# Exploring a nanobody's interface with a PqqD family protein

The target is a PqqD family protein from Kribbella deserti.

Target sequence: MADTATAAYSLPRYVYASITADGAMLLDTRRKGTWFTVNPTGAHLLRLLLAGATLDQAVTALAAFYGTDRTTIGIDMAHLATDLTLHGLLQQPAQVSGK

Starting nanobody (VHH), numbered sequentially along its chain: QVQLQESGGGLVQAGGSLRLSCATSTHELSRMTVAWFRQAPGKEREFVAVLSISGVSPDYANSVKNRFTISRDNAKNTVYLQMNSLKPEDTAVYYCAASKQIGLPRRLEEYANWGQGTQVTVSS

Predicted structure:
Amino acid sequence: MADTATAAYSLPRYVYASITADGAMLLDTRRKGTWFTVNPTGAHLLRLLLAGATLDQAVTALAAFYGTDRTTIGIDMAHLATDLTLHGLLQQPAQVSGK
Amino acid sequence: QVQLQESGGGLVQAGGSLRLSCATSTHELSRMTVAWFRQAPGKEREFVAVLSISGVSPDYANSVKNRFTISRDNAKNTVYLQMNSLKPEDTAVYYCAASKQIGLPRRLEEYANWGQGTQVTVSS
Repeated sequence: MADTATAAYSLPRYVYASITADGAMLLDTRRKGTWFTVNPTGAHLLRLLLAGATLDQAVTALAAFYGTDRTTIGIDMAHLATDLTLHGLLQQPAQVSGK
Repeated sequence: QVQLQESGGGLVQAGGSLRLSCATSTHELSRMTVAWFRQAPGKEREFVAVLSISGVSPDYANSVKNRFTISRDNAKNTVYLQMNSLKPEDTAVYYCAASKQIGLPRRLEEYANWGQGTQVTVSS
């Protein structure tokens, strides 16, 4: 087992998620009444990332699952992951602390 | 309810430019995905442009690529559609729409919040 902090993507502790095959709902408890939805393909991405896949691995799996061009779905999924991260709804894998 | 207000429509000659604005006093657009749709007489409402909630990822209908630019100014709680090189076929009522869905939703049914529309007329 590698001892590096190669952590998976995670939900911040202030985010509550309901993730199903039909999509996802994300509640941001830092702000009253703030919630978001994600469509079925994006929810599938979230399941893969939260289960430990890298973005690259998840995109490869999604392209295979939906029988679609990897480049096209990869652009959309990268934008989705970026939006989730920038809005504090998804936490990128932890980096080793430099102290 | 979210009350979106479009402005900036009008009459313009072919080749001209207009900038549409979409604003609301009741919600923070910075936490919503915003899109523009349009409806020409006798046609269905069609997708024009969408901007992700972060503001870094736009997408456009093929008919308007390289002519239209969607942007947002979160300090003013406003989303814009800059329309350049306008053509008569761009004549339509333009609607802004907002969604809690993250990503780049492009279908009408993905949007629950709509403005009343602003008329754009492009003369030849």

Every structure and binding outcome described here is a computational prediction rather than a measurement.

## CDR1 and CDR2

Q: What happens when the binder's CDR1 takes the substitution Arg31Thr?

A: Predicted affinity rises. The binder's Arg31 lies against the target's Phe36 and the target's own Arg31, bringing two positive charges close together. Threonine keeps the contact with Phe36 but carries no charge, so the gain probably comes from relieving repulsion. This candidate becomes the template, the best design so far, on which new candidates are built and against which they are compared.

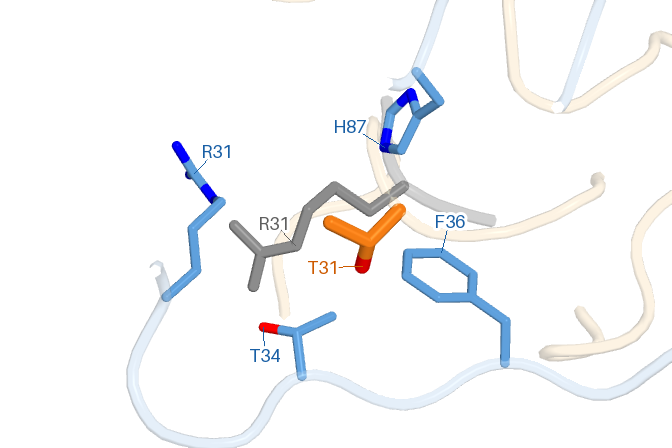
Arg31Thr, with the old side chain in gray, the new one in orange, and target residues Arg31, Thr34, Phe36 and His87 in blue. In every panel, a dashed line is a polar contact in that particular model; the text counts only contacts that most of the models share.

Q: How does Ser54Ile, in CDR2, affect binding?

A: It is predicted to impair binding severely. Ser54 forms a hydrogen bond with Asp83 on a target helix and touches nearby Leu86. Isoleucine rests against the target's Asp83, Leu86 and His87, but has no hydroxyl to make that bond. The binder's Ser52 also loses its hydrogen bond to Asp83, while Ile53 and Val56 lose contact with Asp83 and Leu86, respectively. Extra hydrophobic bulk seems a poor exchange for a carboxylate's polar partners.

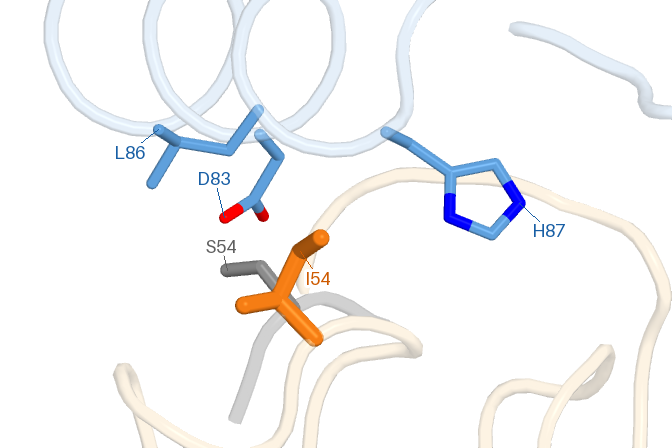
Ser54Ile beside the target's Asp83, Leu86 and His87.

Q: What does shortening an acidic CDR1 side chain with Glu28Asp do?

A: Predicted affinity is essentially unchanged. Glu28 forms a salt bridge with the target's Arg31, whereas aspartate, one carbon shorter, finds no lasting partner. The binder's Ser54 also stops touching the target's Leu86. Neither contact appears to matter much here, and the template keeps Glu28.

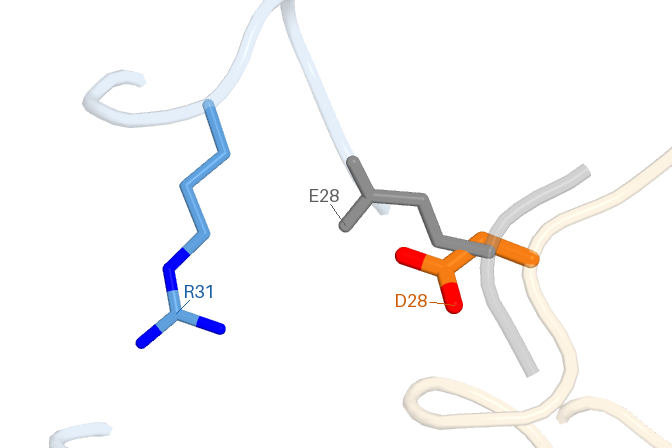
Glu28Asp with the target's Arg31.

## CDR3 and the target's strand and helix

Q: How does a candidate with Gln101Tyr in CDR3 fare?

A: It is expected to be a much weaker binder. Both residues make a backbone hydrogen bond to the target's Thr37, and tyrosine adds packing against Thr37 and Val38. The only contact lost is between the binder's Val56 and the target's Leu86. These changes do not readily explain so large a drop.

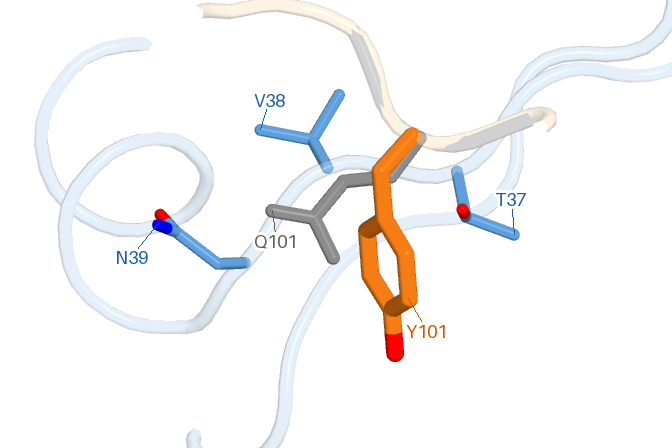
Gln101Tyr alongside target residues Thr37, Val38 and Asn39.

Q: What follows when Ser52Tyr in CDR2 is combined with Ile102Val in CDR3?

A: Predicted affinity falls sharply, and the binder shifts on the target. Tyr52 trades serine's hydrogen bond to Asp83 for packing against the target's His79, Leu80 and Asp83. Ile102 sits against the target's Phe36, Leu80 and Leu84 and bonds backbone to backbone with Thr37, whereas Val102 touches only Asn39.

The binder's Lys100 and Gln101 lose their backbone bonds to Thr37 too, and Lys100 leans on Thr37 instead of Trp35. The binder's Asp59 moves against the target's His79 and near the like charge of Asp76. Disrupted pairing with the target strand is a plausible cause, but this candidate cannot separate the effects of its two substitutions.

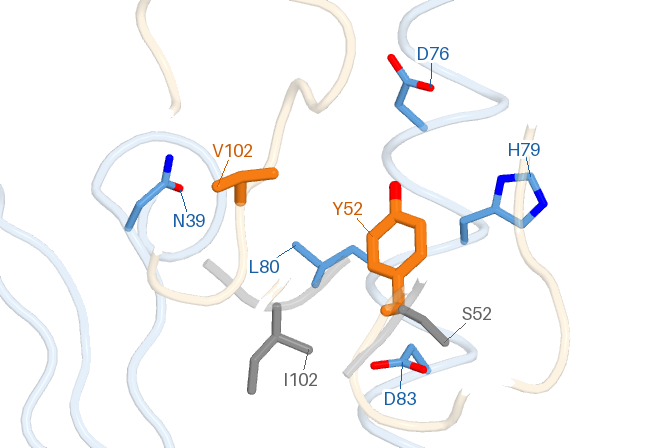
Ser52Tyr and Ile102Val, with the old binder laid onto the new pose, near target residues Asn39, Asp76, His79, Leu80 and Asp83.

Q: What is the effect of Ile102Thr on its own?

A: Predicted affinity is far lower, and the binder can no longer be placed on the target with confidence. Threonine is branched like isoleucine, but smaller and polar. It presumably suits the hydrophobic patch formed by the target's Phe36, Leu80 and Leu84 poorly, although its own contacts remain uncertain.

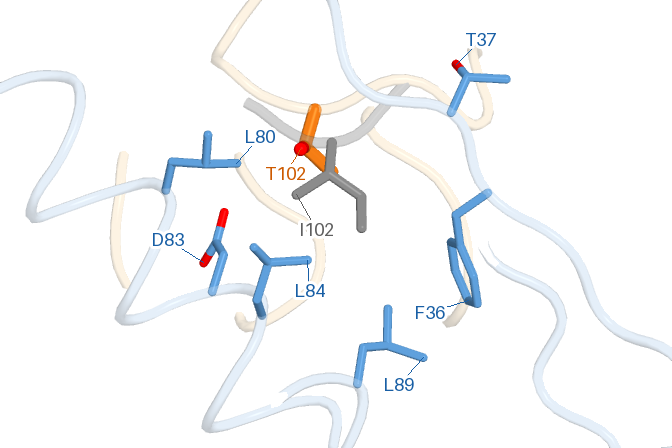
Ile102Thr laid onto the earlier design's pose, among target residues Phe36, Thr37, Leu80, Asp83, Leu84 and Leu89.

Q: Further along CDR3, what does Arg106Pro do?

A: This substitution is predicted to impair binding greatly, leaving no reliable bound arrangement. Arg106 forms a salt bridge with the target's Asp76 in the starting design but only grazes it in the template, so that contact hardly accounts for the result. Proline restricts the backbone and lacks an amide hydrogen, which may distort CDR3.

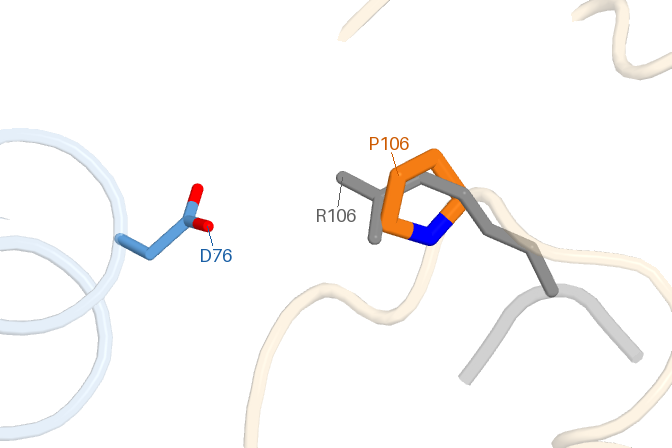
Arg106Pro with the target's Asp76.

Q: How does an aromatic ring, introduced by Ile102Phe, compare with the template?

A: Predicted affinity falls. Phenylalanine keeps the backbone bond to the target's Thr37 and the contacts with Phe36 and Leu84, but leaves Leu80 and reaches Asp83, His87 and Leu89. On the binder, Gln101 loses its bond to Thr37, Lys100 moves from Trp35 to Phe36, and Ile53 parts from Asp83. The ring may be too bulky to fit without disturbing its neighbours, so touching more residues need not mean a better fit.

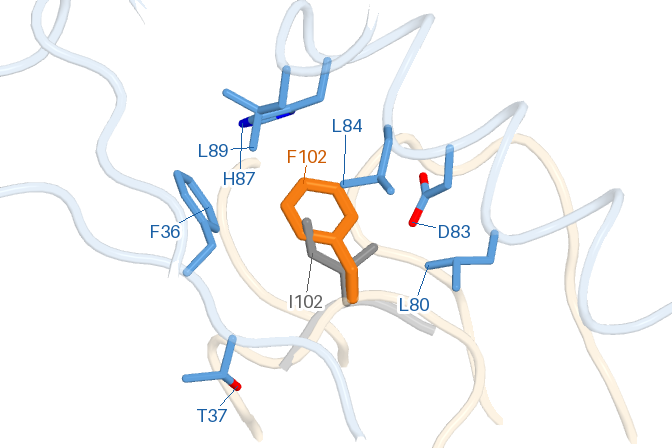
Ile102Phe among the target's Phe36, Thr37, Leu80, Asp83, Leu84, His87 and Leu89.

## Around the target's Phe36 and His87

Q: What comes of Ile53His in CDR2?

A: The candidate is expected to be a far weaker binder. Ile53 nestles against the target's Phe36, Asp83 and His87. Histidine still touches both rings and adds backbone hydrogen bonds to Asp83 and His87, but the binder's Ser52 loses its bond to Asp83. The new bonds apparently cannot make up for that loss and for a more polar side chain beside Phe36.

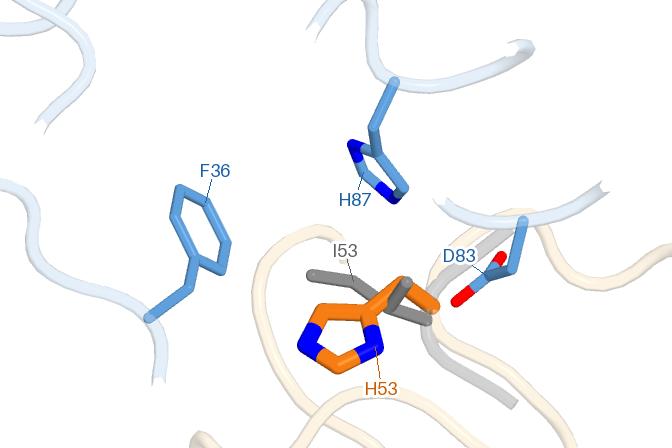
Ile53His next to target residues Phe36, Asp83 and His87.

Q: And what about Ile53Asn at the same position?

A: Predicted affinity falls steeply. Of isoleucine's three target partners, the polar asparagine retains only His87. Together with the histidine result, this suggests that position 53 needs a hydrophobic side chain to span the gap between the target's strand and helix.

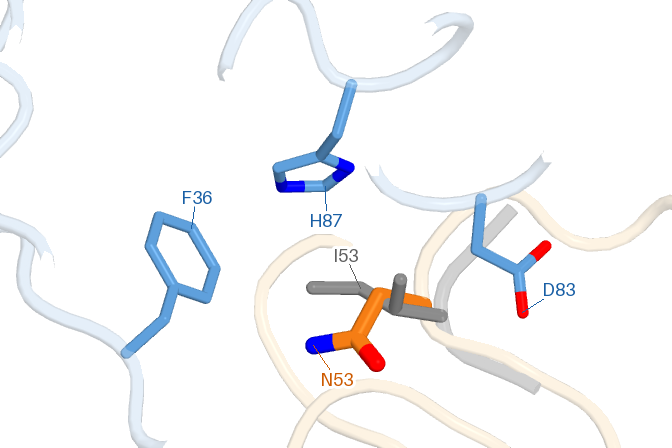
Ile53Asn with the target's Phe36, Asp83 and His87.

Q: What happens with Ser30Tyr in CDR1 and Ser57Tyr in CDR2 together?

A: The pair is predicted to improve binding. Ser30 only brushes the target's His87, whereas Tyr30 rests against it and makes a backbone hydrogen bond to it. Ser57 touches only the target's His79, while Tyr57 extends along the helix to Thr82 and Asp83 as well. The binder's Val56 loses contact with Leu86. Broader coverage of the helix probably helps, though neither tyrosine can be credited alone. Both enter the template, joining Thr31.

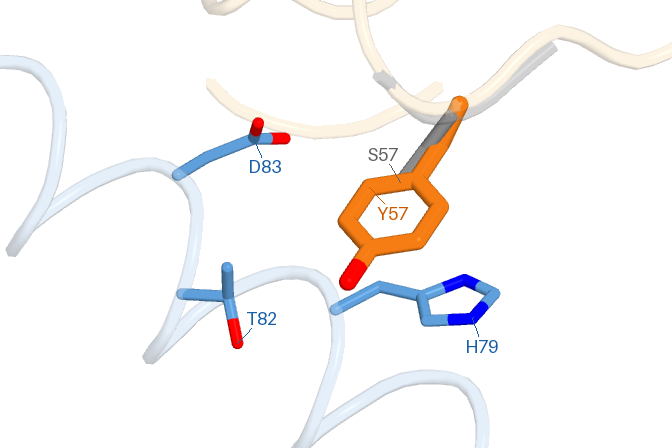
Ser57Tyr beside target residues His79, Thr82 and Asp83.

Q: How does a negative charge in CDR1, from Thr31Asp, change things?

A: Predicted affinity is higher. In the template, Thr31 touches the target's Thr34 and Phe36. Aspartate keeps Phe36 and adds a salt bridge to the target's Arg31 and a hydrogen bond to His87. The binder's Tyr30 gives up its backbone bond to His87, while Lys100 gains a hydrogen bond to the backbone of the target's Trp35. Complementary charge is the likely benefit, and Asp31 is carried forward with both tyrosines.

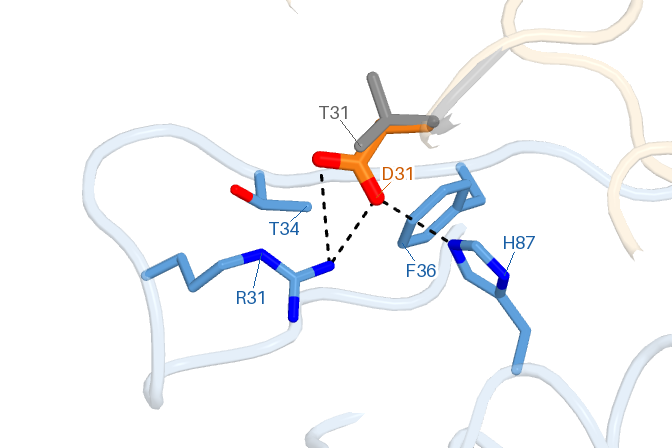
Thr31Asp among the target's Arg31, Thr34, Phe36 and His87.

## Along the helix face and the strand edge

Q: What does Ser54Pro do in CDR2 of this template?

A: It is predicted to impair binding. Proline preserves serine's packing against the target's Asp83 and Leu86, and the binder's Asp31 gains a contact with Thr34, but the hydrogen bond from position 54 to Asp83 disappears. As with isoleucine, the missing hydroxyl is a likely cause.

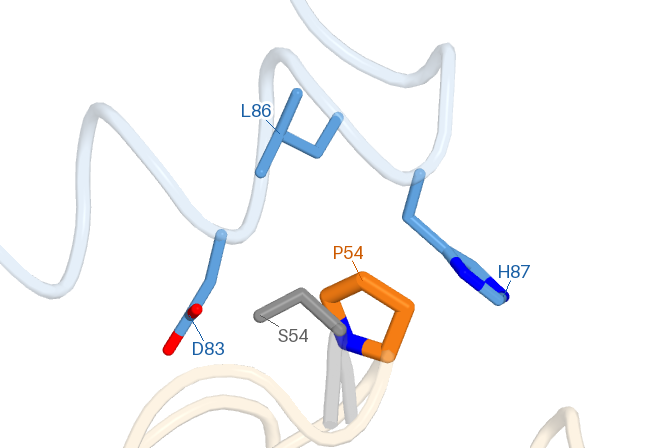
Ser54Pro near target residues Asp83, Leu86 and His87.

Q: How does the interface respond to Lys100Tyr in CDR3?

A: Predicted affinity holds about level. Lysine lies against the target's Trp35 and hydrogen-bonds to its backbone, whereas tyrosine contacts Thr34 and Phe36. The binder's Ile102 additionally reaches the target's Val38 and Leu89. Position 100 keeps its backbone pairing with Thr37, which may matter more than the choice between these side chains. Lys100 stays in the template.

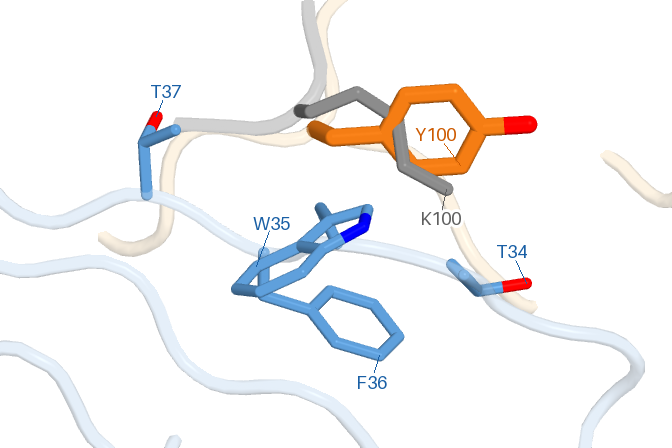
Lys100Tyr along the target's Thr34, Trp35, Phe36 and Thr37.

Q: What is the result of Ser54His in CDR2?

A: Predicted affinity is lower. Histidine keeps contact with the target's Leu86 and both touches and hydrogen-bonds to His87, but abandons Asp83. Isoleucine, proline and histidine all give up serine's bond to Asp83, which suggests that this particular bond matters and that one to His87 does not replace it.

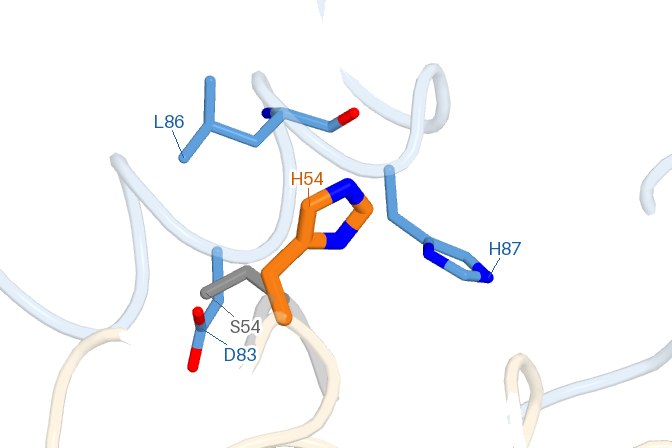
Ser54His with target residues Asp83, Leu86 and His87.

Q: What if Asp31Arg returns the starting residue to CDR1?

A: The candidate is expected to be a weaker binder. Arginine hydrogen-bonds to the target's Thr34 and lies against Thr34 and Phe36, but the salt bridge to the target's Arg31 and the bond to His87 are gone. The binder's Tyr30 also leaves His87, and Lys100 loses its bond to the Trp35 backbone. This fits a preference at position 31 for negative over neutral, and neutral over positive.

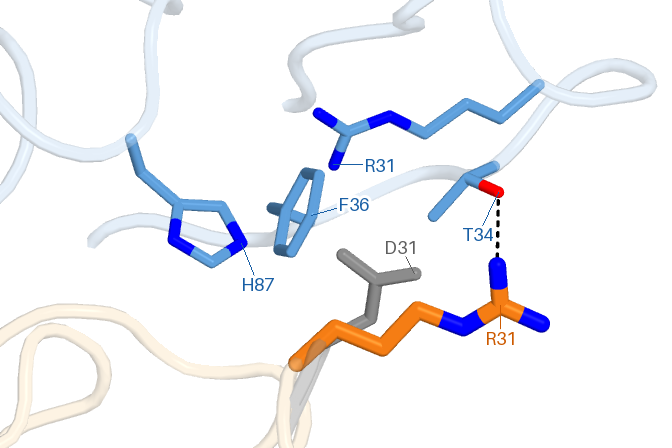
Asp31Arg beside the target's Arg31, Thr34, Phe36 and His87.

Q: What does removing a hydroxyl from CDR2 with Tyr57Phe do?

A: Binding is predicted to stay much the same. Phenylalanine covers the same target residues as tyrosine, namely His79, Thr82 and Asp83. The ring therefore seems to supply the contact, with little help from the hydroxyl. The template retains Tyr57.

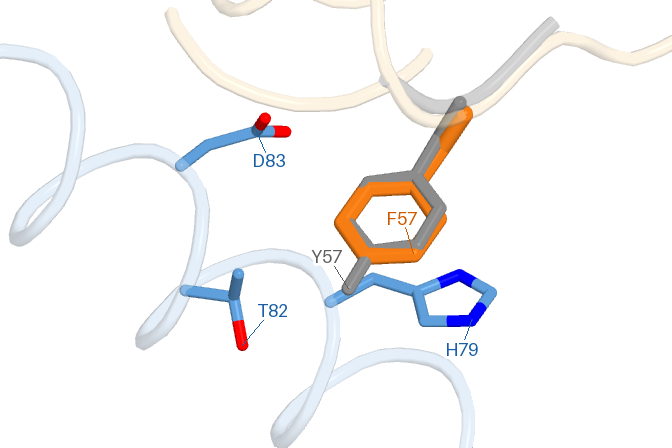
Tyr57Phe against target residues His79, Thr82 and Asp83.

## The interface as a whole

The best design overall carries Ser30Tyr, Arg31Asp and Ser57Tyr relative to the start. Its predicted affinity is far higher than the starting nanobody's, and its interface is modelled with confidence.

Final sequence: QVQLQESGGGLVQAGGSLRLSCATSTHELYDMTVAWFRQAPGKEREFVAVLSISGVYPDYANSVKNRFTISRDNAKNTVYLQMNSLKPEDTAVYYCAASKQIGLPRRLEEYANWGQGTQVTVSS

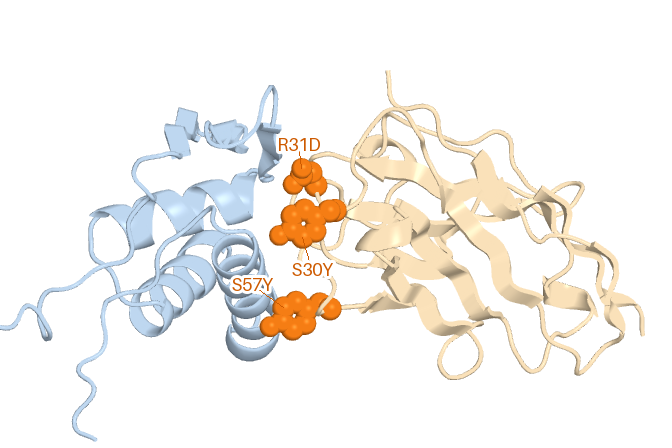
The whole final complex, with the target in pale blue, the binder in pale orange, and side chains that differ from the start as orange spheres.

The predictions favor a binder that holds the target's strand and helix together. In CDR3, the backbones of positions 100 and 102 pair with the target's Thr37, while Ile102 fits against Phe36, Leu80 and Leu84. In CDR2, hydrophobic Ile53 bridges the target's Phe36 and His87, flanked by the small hydrogen-bond donors Ser52 and Ser54, both directed at Asp83. In CDR1, aspartate at position 31 complements the target's Arg31. Tyrosines at binder positions 30 and 57 are favored as a pair, with phenylalanine serving about equally at 57. Position 100 accepts lysine or tyrosine, and position 28 either acidic residue.

The same predictions argue against arginine at binder position 31, polar replacements for Ile53, a polar or bulkier side chain in place of Ile102, tyrosine at 101 and proline at 106. They also disfavor gaining new contacts at the expense of the serine hydrogen bonds to the target's Asp83 or the backbone pairing with its Thr37.